Ribosome-binding factor A is a bacterial protein that helps the small ribosomal subunit mature. The site considered here is a mostly helical surface with an adjoining loop, and the binder is a nanobody of 126 residues.

Target sequence: MSARRAERVGEALREALAELLLREVKDPRVNSVTITSVRVTNDLGTAWVRFRCFGDNAAQERCLAGLRSAQRFLRGQLLRKLDLRRTPQLVFEIDHTLPEMERLSRALRDVTPED

Starting nanobody: QVQLVESGGGSVQAGGSLRLSCAASGNTSSVRIMGWFRQAPGKEREGVAALNLRLDVTYYADSVKGRFTVSLDNAKNTVYLQMNSLKPEDTALYYCAAQRSVFLREFRREESIDYWGQGTQVTVSA

Predicted starting complex, target first:
Amino acid sequence: MSARRAERVGEALREALAELLLREVKDPRVNSVTITSVRVTNDLGTAWVRFRCFGDNAAQERCLAGLRSAQRFLRGQLLRKLDLRRTPQLVFEIDHTLPEMERLSRALRDVTPED
Amino acid sequence: QVQLVESGGGSVQAGGSLRLSCAASGNTSSVRIMGWFRQAPGKEREGVAALNLRLDVTYYADSVKGRFTVSLDNAKNTVYLQMNSLKPEDTALYYCAAQRSVFLREFRREESIDYWGQGTQVTVSA
Repeated sequence: MSARRAERVGEALREALAELLLREVKDPRVNSVTITSVRVTNDLGTAWVRFRCFGDNAAQERCLAGLRSAQRFLRGQLLRKLDLRRTPQLVFEIDHTLPEMERLSRALRDVTPED
Repeated sequence: QVQLVESGGGSVQAGGSLRLSCAASGNTSSVRIMGWFRQAPGKEREGVAALNLRLDVTYYADSVKGRFTVSLDNAKNTVYLQMNSLKPEDTALYYCAAQRSVFLREFRREESIDYWGQGTQVTVSA
């Protein structure tokens, strides 16, 4: 299995998951989710799904719980809708990159604090 | 906007072969699935074969399975349909079709198709 194929599978899964989350998942904890990346192992056994949802850190944790509870549903939809024989196990993780950039930006901006 | 240009249609005797080509141009980065529909006289347009461009997963209608092969040349943004062991029942206007949705299962109904070619005639004589 080439690394190029694993990358293509990751991109296809990212797009499919984004569509499924928008249209098929009704869990209120899973709100305005962005799938930022999907990395698939070379044996296609595991997909590491990084995401960010709208809101603060507590909202991210609620969204993570919602995504984990939807895991089997999402795998079933992927299998069925992509005409796949198998799908990788989905492992969801919060993308902390954007919060780190926002934290740094805020620190730089806050040299003139408000009363 | 995506433009699809078919070529390779024509007339052939039963048992013969033809290869159709579909070149895609324009904003092709939005396309996820490419493939072929056909419409025989007096019939509705039906999905024939398709390829998910990233997963290399293919779909074939039961009537063509084992005889037709869909393939992709990434360098040319071109999808091919190799049609072997042709039968008179394969006579139809063949359309290249492209879908923005990643879901290959939807490539069975024309309502899911975002872009169409103009069609190329395939005629198979007994």

The target's helices supply nonpolar V9, A12, A16, L20 and L82, basic R5, R8, R80 and K81, and acidic E11, E15 and E19. The loop adds D83 and L84. Numbering is sequential along each chain and follows no antibody scheme.

All structures and binding effects here are computed, not measured. Each trial edits the nanobody and is compared with the best design so far, called the reference.

## Trial 1: R54L

The starting nanobody has no reliable pose on the target, so R54 in its CDR2 loop has no contacts to describe. Does R54L leave the target bound more firmly?

Yes, far more firmly in the prediction, and this becomes the reference. L54 lies against the target's R8, E11 and A12, and its backbone hydrogen-bonds to R8. Leucine probably suits the nonpolar patch formed by A12 and its neighbours' carbon stems, whereas arginine would bring positive charge close to R8.

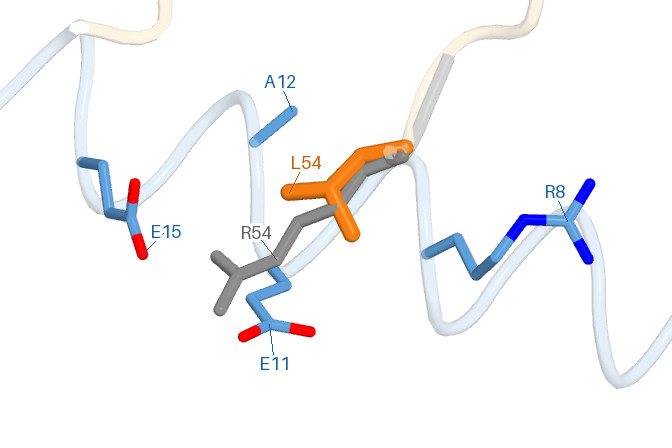
R54L beside the target's R8, E11, A12 and E15, with the old side chain gray, the new one orange and target residues blue. These views use one predicted model apiece and draw its polar contacts as dashes; the text counts only contacts that most of the models share.

## Trial 2: D56E and F103Y

The binder's D56 forms a salt bridge with the target's R8, while F103 in CDR3 rests on A16, E19, L20, K81 and L82. With D56E and F103Y, would the nanobody hold on more firmly?

No, predicted binding is about the same, and the reference stays. The longer E56 reaches R5 as well as R8. Y103 hydrogen-bonds to the backbone of A16 but leaves L20, and the binder's R32 stops packing against E15. The gains and losses may cancel.

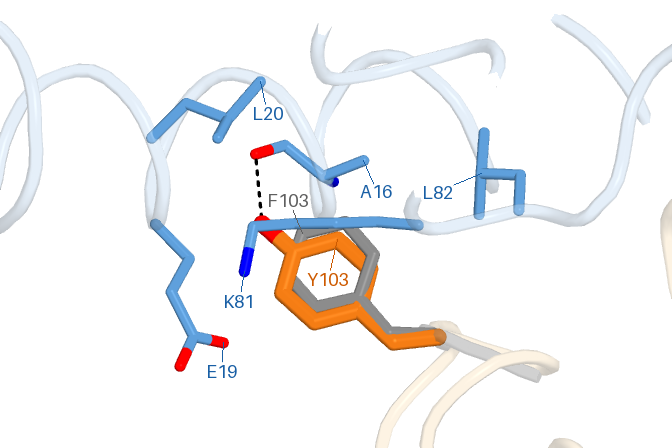
F103Y with the target's A16, E19, L20, K81 and L82.

## Trial 3: L54I and R105Y

The binder's L54 covers R8, E11 and A12. Its R105 lies along K81, bonds to it backbone to backbone, and pairs with D83. Do L54I and R105Y raise predicted binding?

They don't; they lower it sharply and are dropped. I54 loses E11 and the hydrogen bond to R8. Y105 keeps the K81 contacts but cannot form the salt bridge. The binder's R32 and D56 also lose their bridges to E11 and R8. Isoleucine's earlier branching or the missing charge could be responsible.

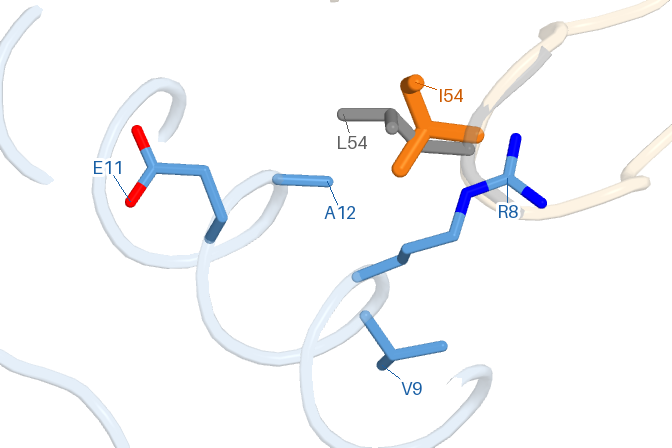
L54I with the target's R8, V9, E11 and A12.

## Trial 4: L54N

L54N puts a polar amide of similar size where leucine meets the target's R8, E11 and A12. True or false: the nanobody is now expected to bind less well?

True, far less well, so leucine stays. The model no longer finds a convincing pose. This lone edit suggests that the patch needs a nonpolar surface as well as the right size.

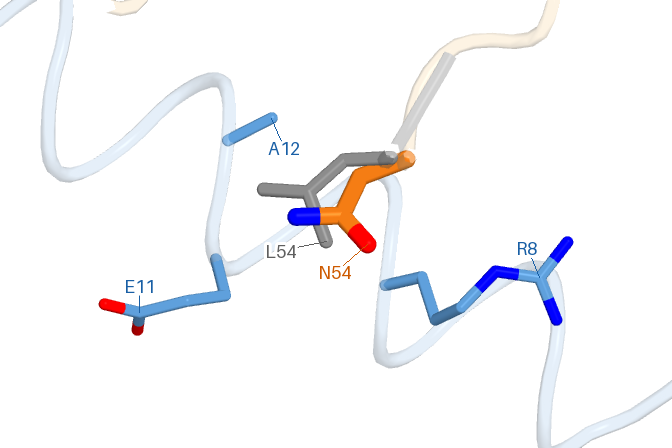
L54N with the target's R8, E11 and A12.

## Trial 5: R32H and F103E

R32 in the binder's CDR1 forms salt bridges with E11 and E15, and F103 occupies the surface around A16 and L20. Do R32H and F103E leave predicted affinity intact?

No, it drops steeply, and neither is kept. No dependable pose remains. Histidine is shorter than arginine and mostly neutral, while glutamate would put negative charge on a nonpolar patch beside E19. Either could be enough.

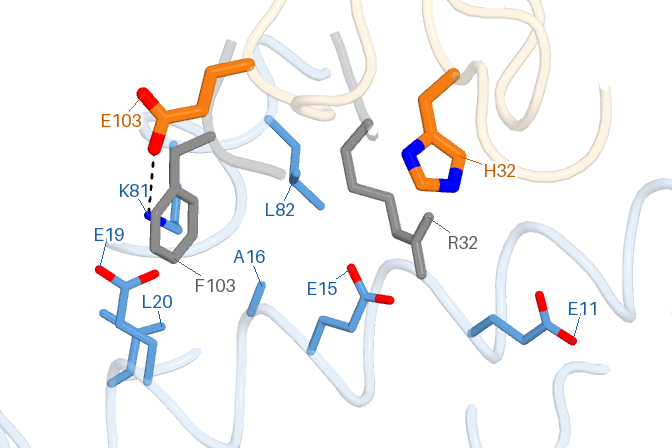
F103E and R32H with the target's E11, E15, A16, E19, L20, K81 and L82.

## Trial 6: L55M and E110P

The binder's L55 touches V9, A12 and L82, while E110 in CDR3 has no lasting contact with the target. Does the variant with L55M and E110P still hold on as well?

Yes, and the model has it holding better, making it the new reference. M55 keeps A12 and L82 and trades V9 for L84, perhaps because methionine is longer and more flexible. P110 makes no stable contact either. It might stiffen CDR3, but this trial cannot divide the credit.

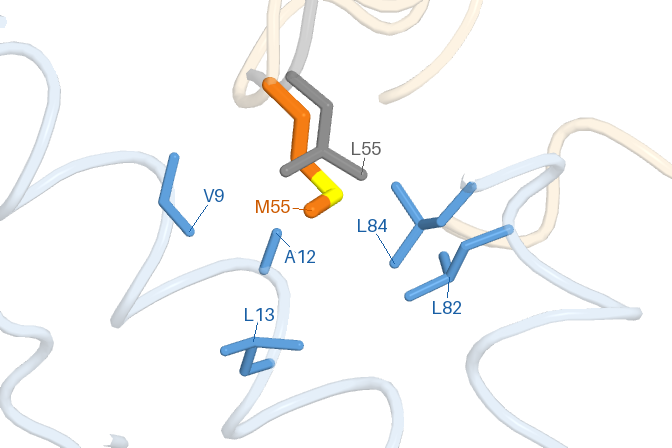
L55M with the target's V9, A12, L13, L82 and L84.

## Trial 7: M34V and V57T

M34 in CDR1 makes no regular contact with the target, and V57 in CDR2 sits against D83. Do M34V and V57T leave the target more firmly bound?

Yes, computed binding improves, and both join the reference. V34 still has no steady partner on the target, and T57 only grazes L82 and L84. These contacts do not explain the gain.

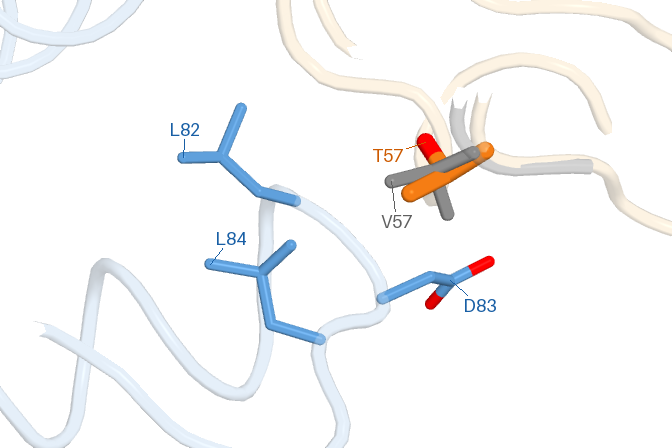
V57T with the target's L82, D83 and L84.

## Trial 8: M55L and D114N

In the reference, M55 touches A12, L82 and L84, and its backbone hydrogen-bonds to R5. The binder's D114 has no persistent target contact. Would M55L with D114N give a firmer hold?

No, the predicted hold is weaker, and the reference stands. L55 keeps the R5 bond but swaps L84 for V9, and N114 finds no stable partner. Together with trial 6, this suggests that reaching L84 helps, although both comparisons include another edit.

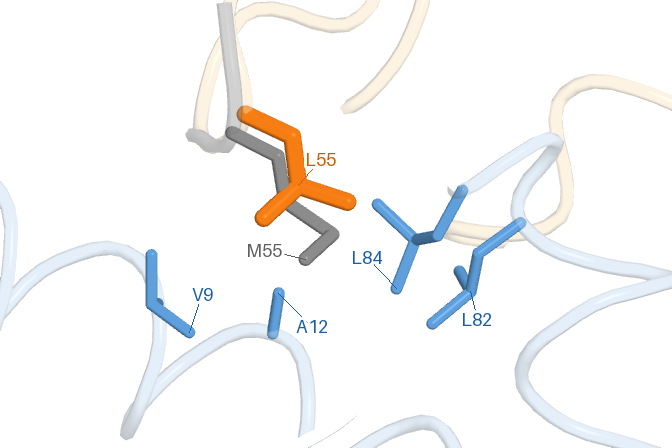
M55L with the target's V9, A12, L82 and L84.

## Trial 9: R108D

R108 in CDR3 forms a salt bridge with the target's D83. Does reversing its charge with R108D raise binding?

It doesn't; modelled binding falls a long way, so arginine stays. D108 has no lasting contact, and packing is lost between the binder's L104 and D83 and between L54 and R8. The binder's E106 gains a bridge to K81 but also comes near the like-charged E19. Removing D83's positive partner probably unsettles the wider interface.

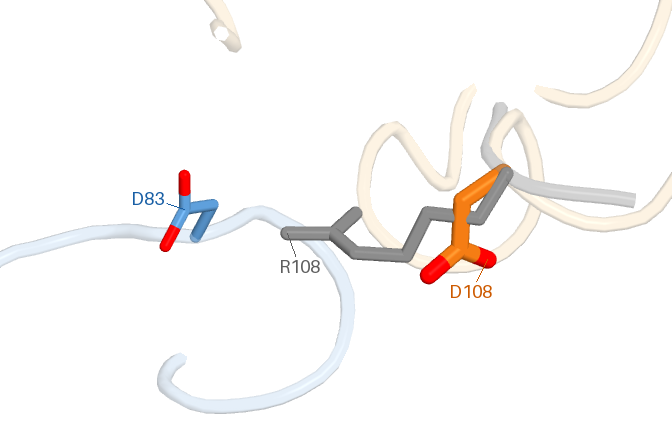
R108D with the target's D83.

## Trial 10: F103Y and L104V

The binder's F103 spans the patch from A16 to L82. Next door, L104 leans on D83 and shares a backbone hydrogen bond with K81. True or false: F103Y with L104V binds less well?

True, the prediction is far worse, and both are discarded. The nanobody has no well-defined pose. Tyrosine was tolerated in trial 2, in a different background, so suspicion falls on valine, whose short, branched side chain may disturb the backbone pairing.

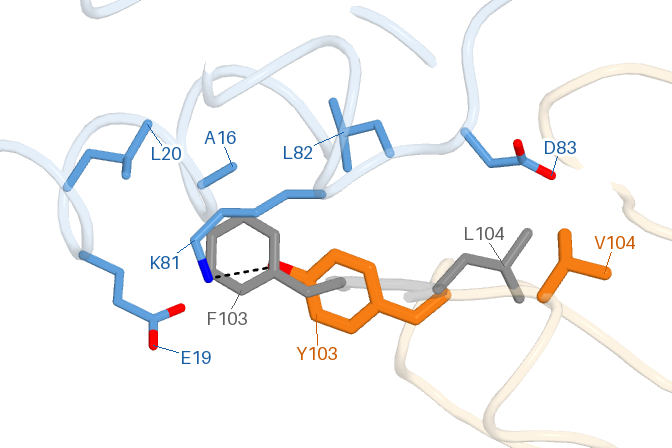
F103Y and L104V with the target's A16, E19, L20, K81, L82 and D83.

## Trial 11: V102M and R108K

The binder's V102 nestles among A12, E15, A16 and L82, and R108 pairs with D83. Do V102M and R108K leave affinity intact?

No, predicted affinity plunges, and the reference is unchanged. The model cannot place the nanobody with confidence. Methionine may be too long for valine's niche, or lysine may not reproduce arginine's reach and hydrogen bonding despite having the same charge.

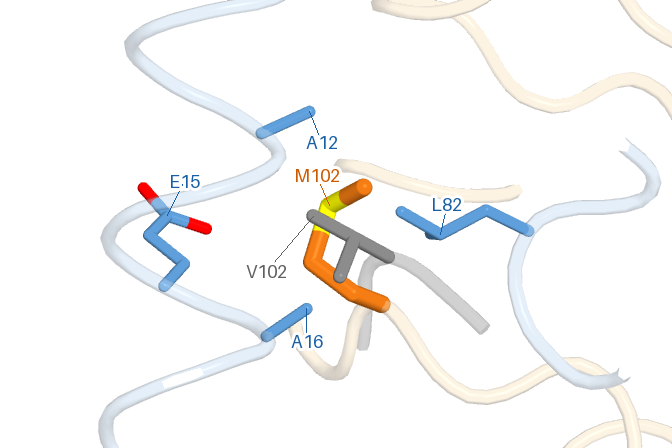
V102M with the target's A12, E15, A16 and L82.

## Trial 12: Y59Q and L104F

Y59 in CDR2 just brushes D83, while L104 lies against D83 and bonds to K81's backbone. Does the variant with Y59Q and L104F hold on as well as before?

No, it is predicted to hold less well and is set aside. F104 retains leucine's contacts, and Q59 has no steady ones. Elsewhere, the binder's T57, R105 and E106 gain contacts with D83, L82 and K81, respectively, while R32, L54 and M55 lose some with E15, R8 and R5. The bulkier ring may tip the nanobody away from that helix, though Y59Q could contribute.

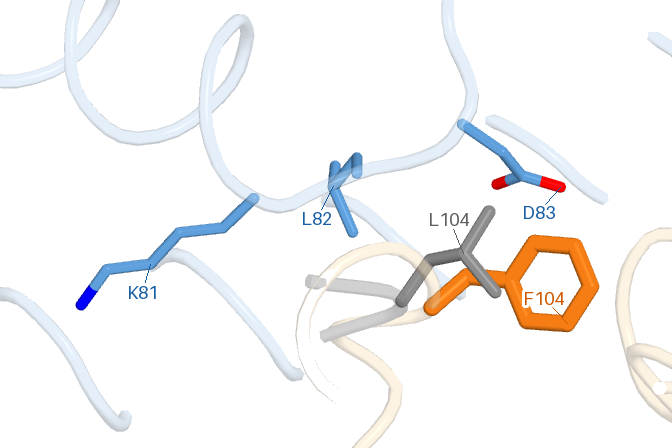
L104F with the target's K81, L82 and D83.

## Trial 13: L53I and T57V

The binder's L53 makes glancing contact with R8, as T57 does with L82 and L84. Do L53I and T57V leave the target more firmly bound?

No, about as firmly by the model's estimate, so the reference remains. I53 still skims R8, and V57 skims L82, D83 and L84. Both positions seem peripheral enough to accept similar shapes. This hints, without proving it, that M34V supplied the gain in trial 7.

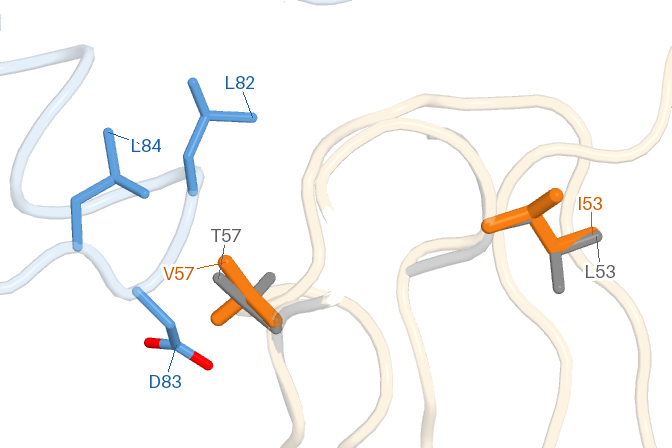
T57V and L53I with the target's L82, D83 and L84.

## Trial 14: D56L and Y59F

The binder's D56 pairs with R8, and Y59 lightly touches D83. Would D56L and Y59F give a firmer hold?

No, the computed hold is much weaker, and neither is carried forward. F59 still grazes D83, but L56 has no stable contact. L54 stops packing against R8, and M55 picks up V9 but loses its bond to R5. The missing acid is the likelier cause, since the variant with glutamate here held its ground.

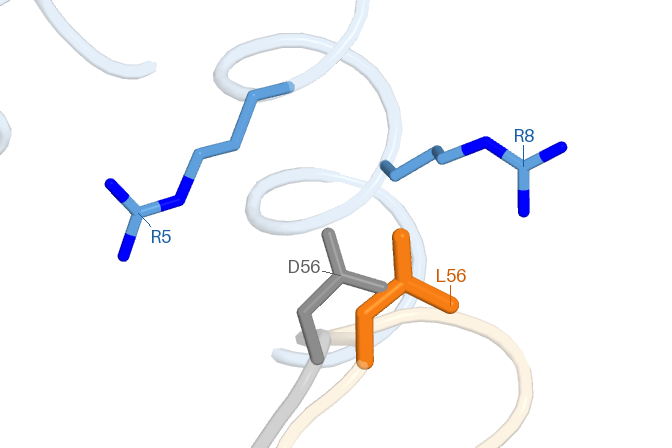
D56L with the target's R5 and R8.

## Trial 15: F103T and R108T

The binder's F103 covers A16, E19, L20, K81 and L82, and R108 bridges to D83. Do F103T and R108T raise binding?

They don't; predicted binding is far lower, and both are dropped. No credible pose emerges. Threonine offers neither the ring's broad surface nor arginine's charge, so both edits may cost something.

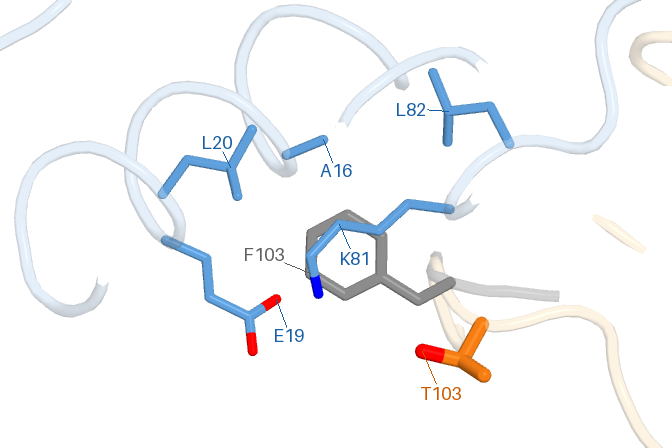
F103T with the target's A16, E19, L20, K81 and L82.

## What this target wants

The best design comes from trial 7 and carries M34V, R54L, L55M, V57T and E110P. It has a confidently modelled interface and is predicted to bind far better than the start.

Final nanobody: QVQLVESGGGSVQAGGSLRLSCAASGNTSSVRIVGWFRQAPGKEREGVAALNLLMDTTYYADSVKGRFTVSLDNAKNTVYLQMNSLKPEDTALYYCAAQRSVFLREFRRPESIDYWGQGTQVTVSA

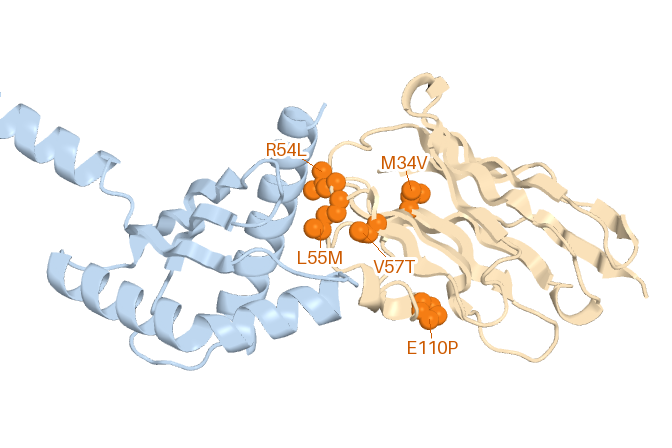
The final complex, with the target pale blue, the binder pale orange and side chains that differ from the start as orange spheres.

The predictions favor a nonpolar center over the target's A12, A16, L20 and L82. On the binder, that means leucine at 54, methionine at 55 reaching L84, compact valine at 102 and an aromatic ring at 103. L104 and R105 pair their backbones with the target's K81.

Around that center they favor complementary charges: the binder's R32 facing E11 and E15, an acid at 56 facing R8, and R108 facing D83. Positions 53 and 57 appear to tolerate conservative changes.

The clearest things to avoid are arginine or asparagine at 54 and aspartate at 108. Paired edits also caution against losing the charge at 32, 56 or 105, lengthening 102, removing the ring at 103, or replacing L104 with valine or phenylalanine.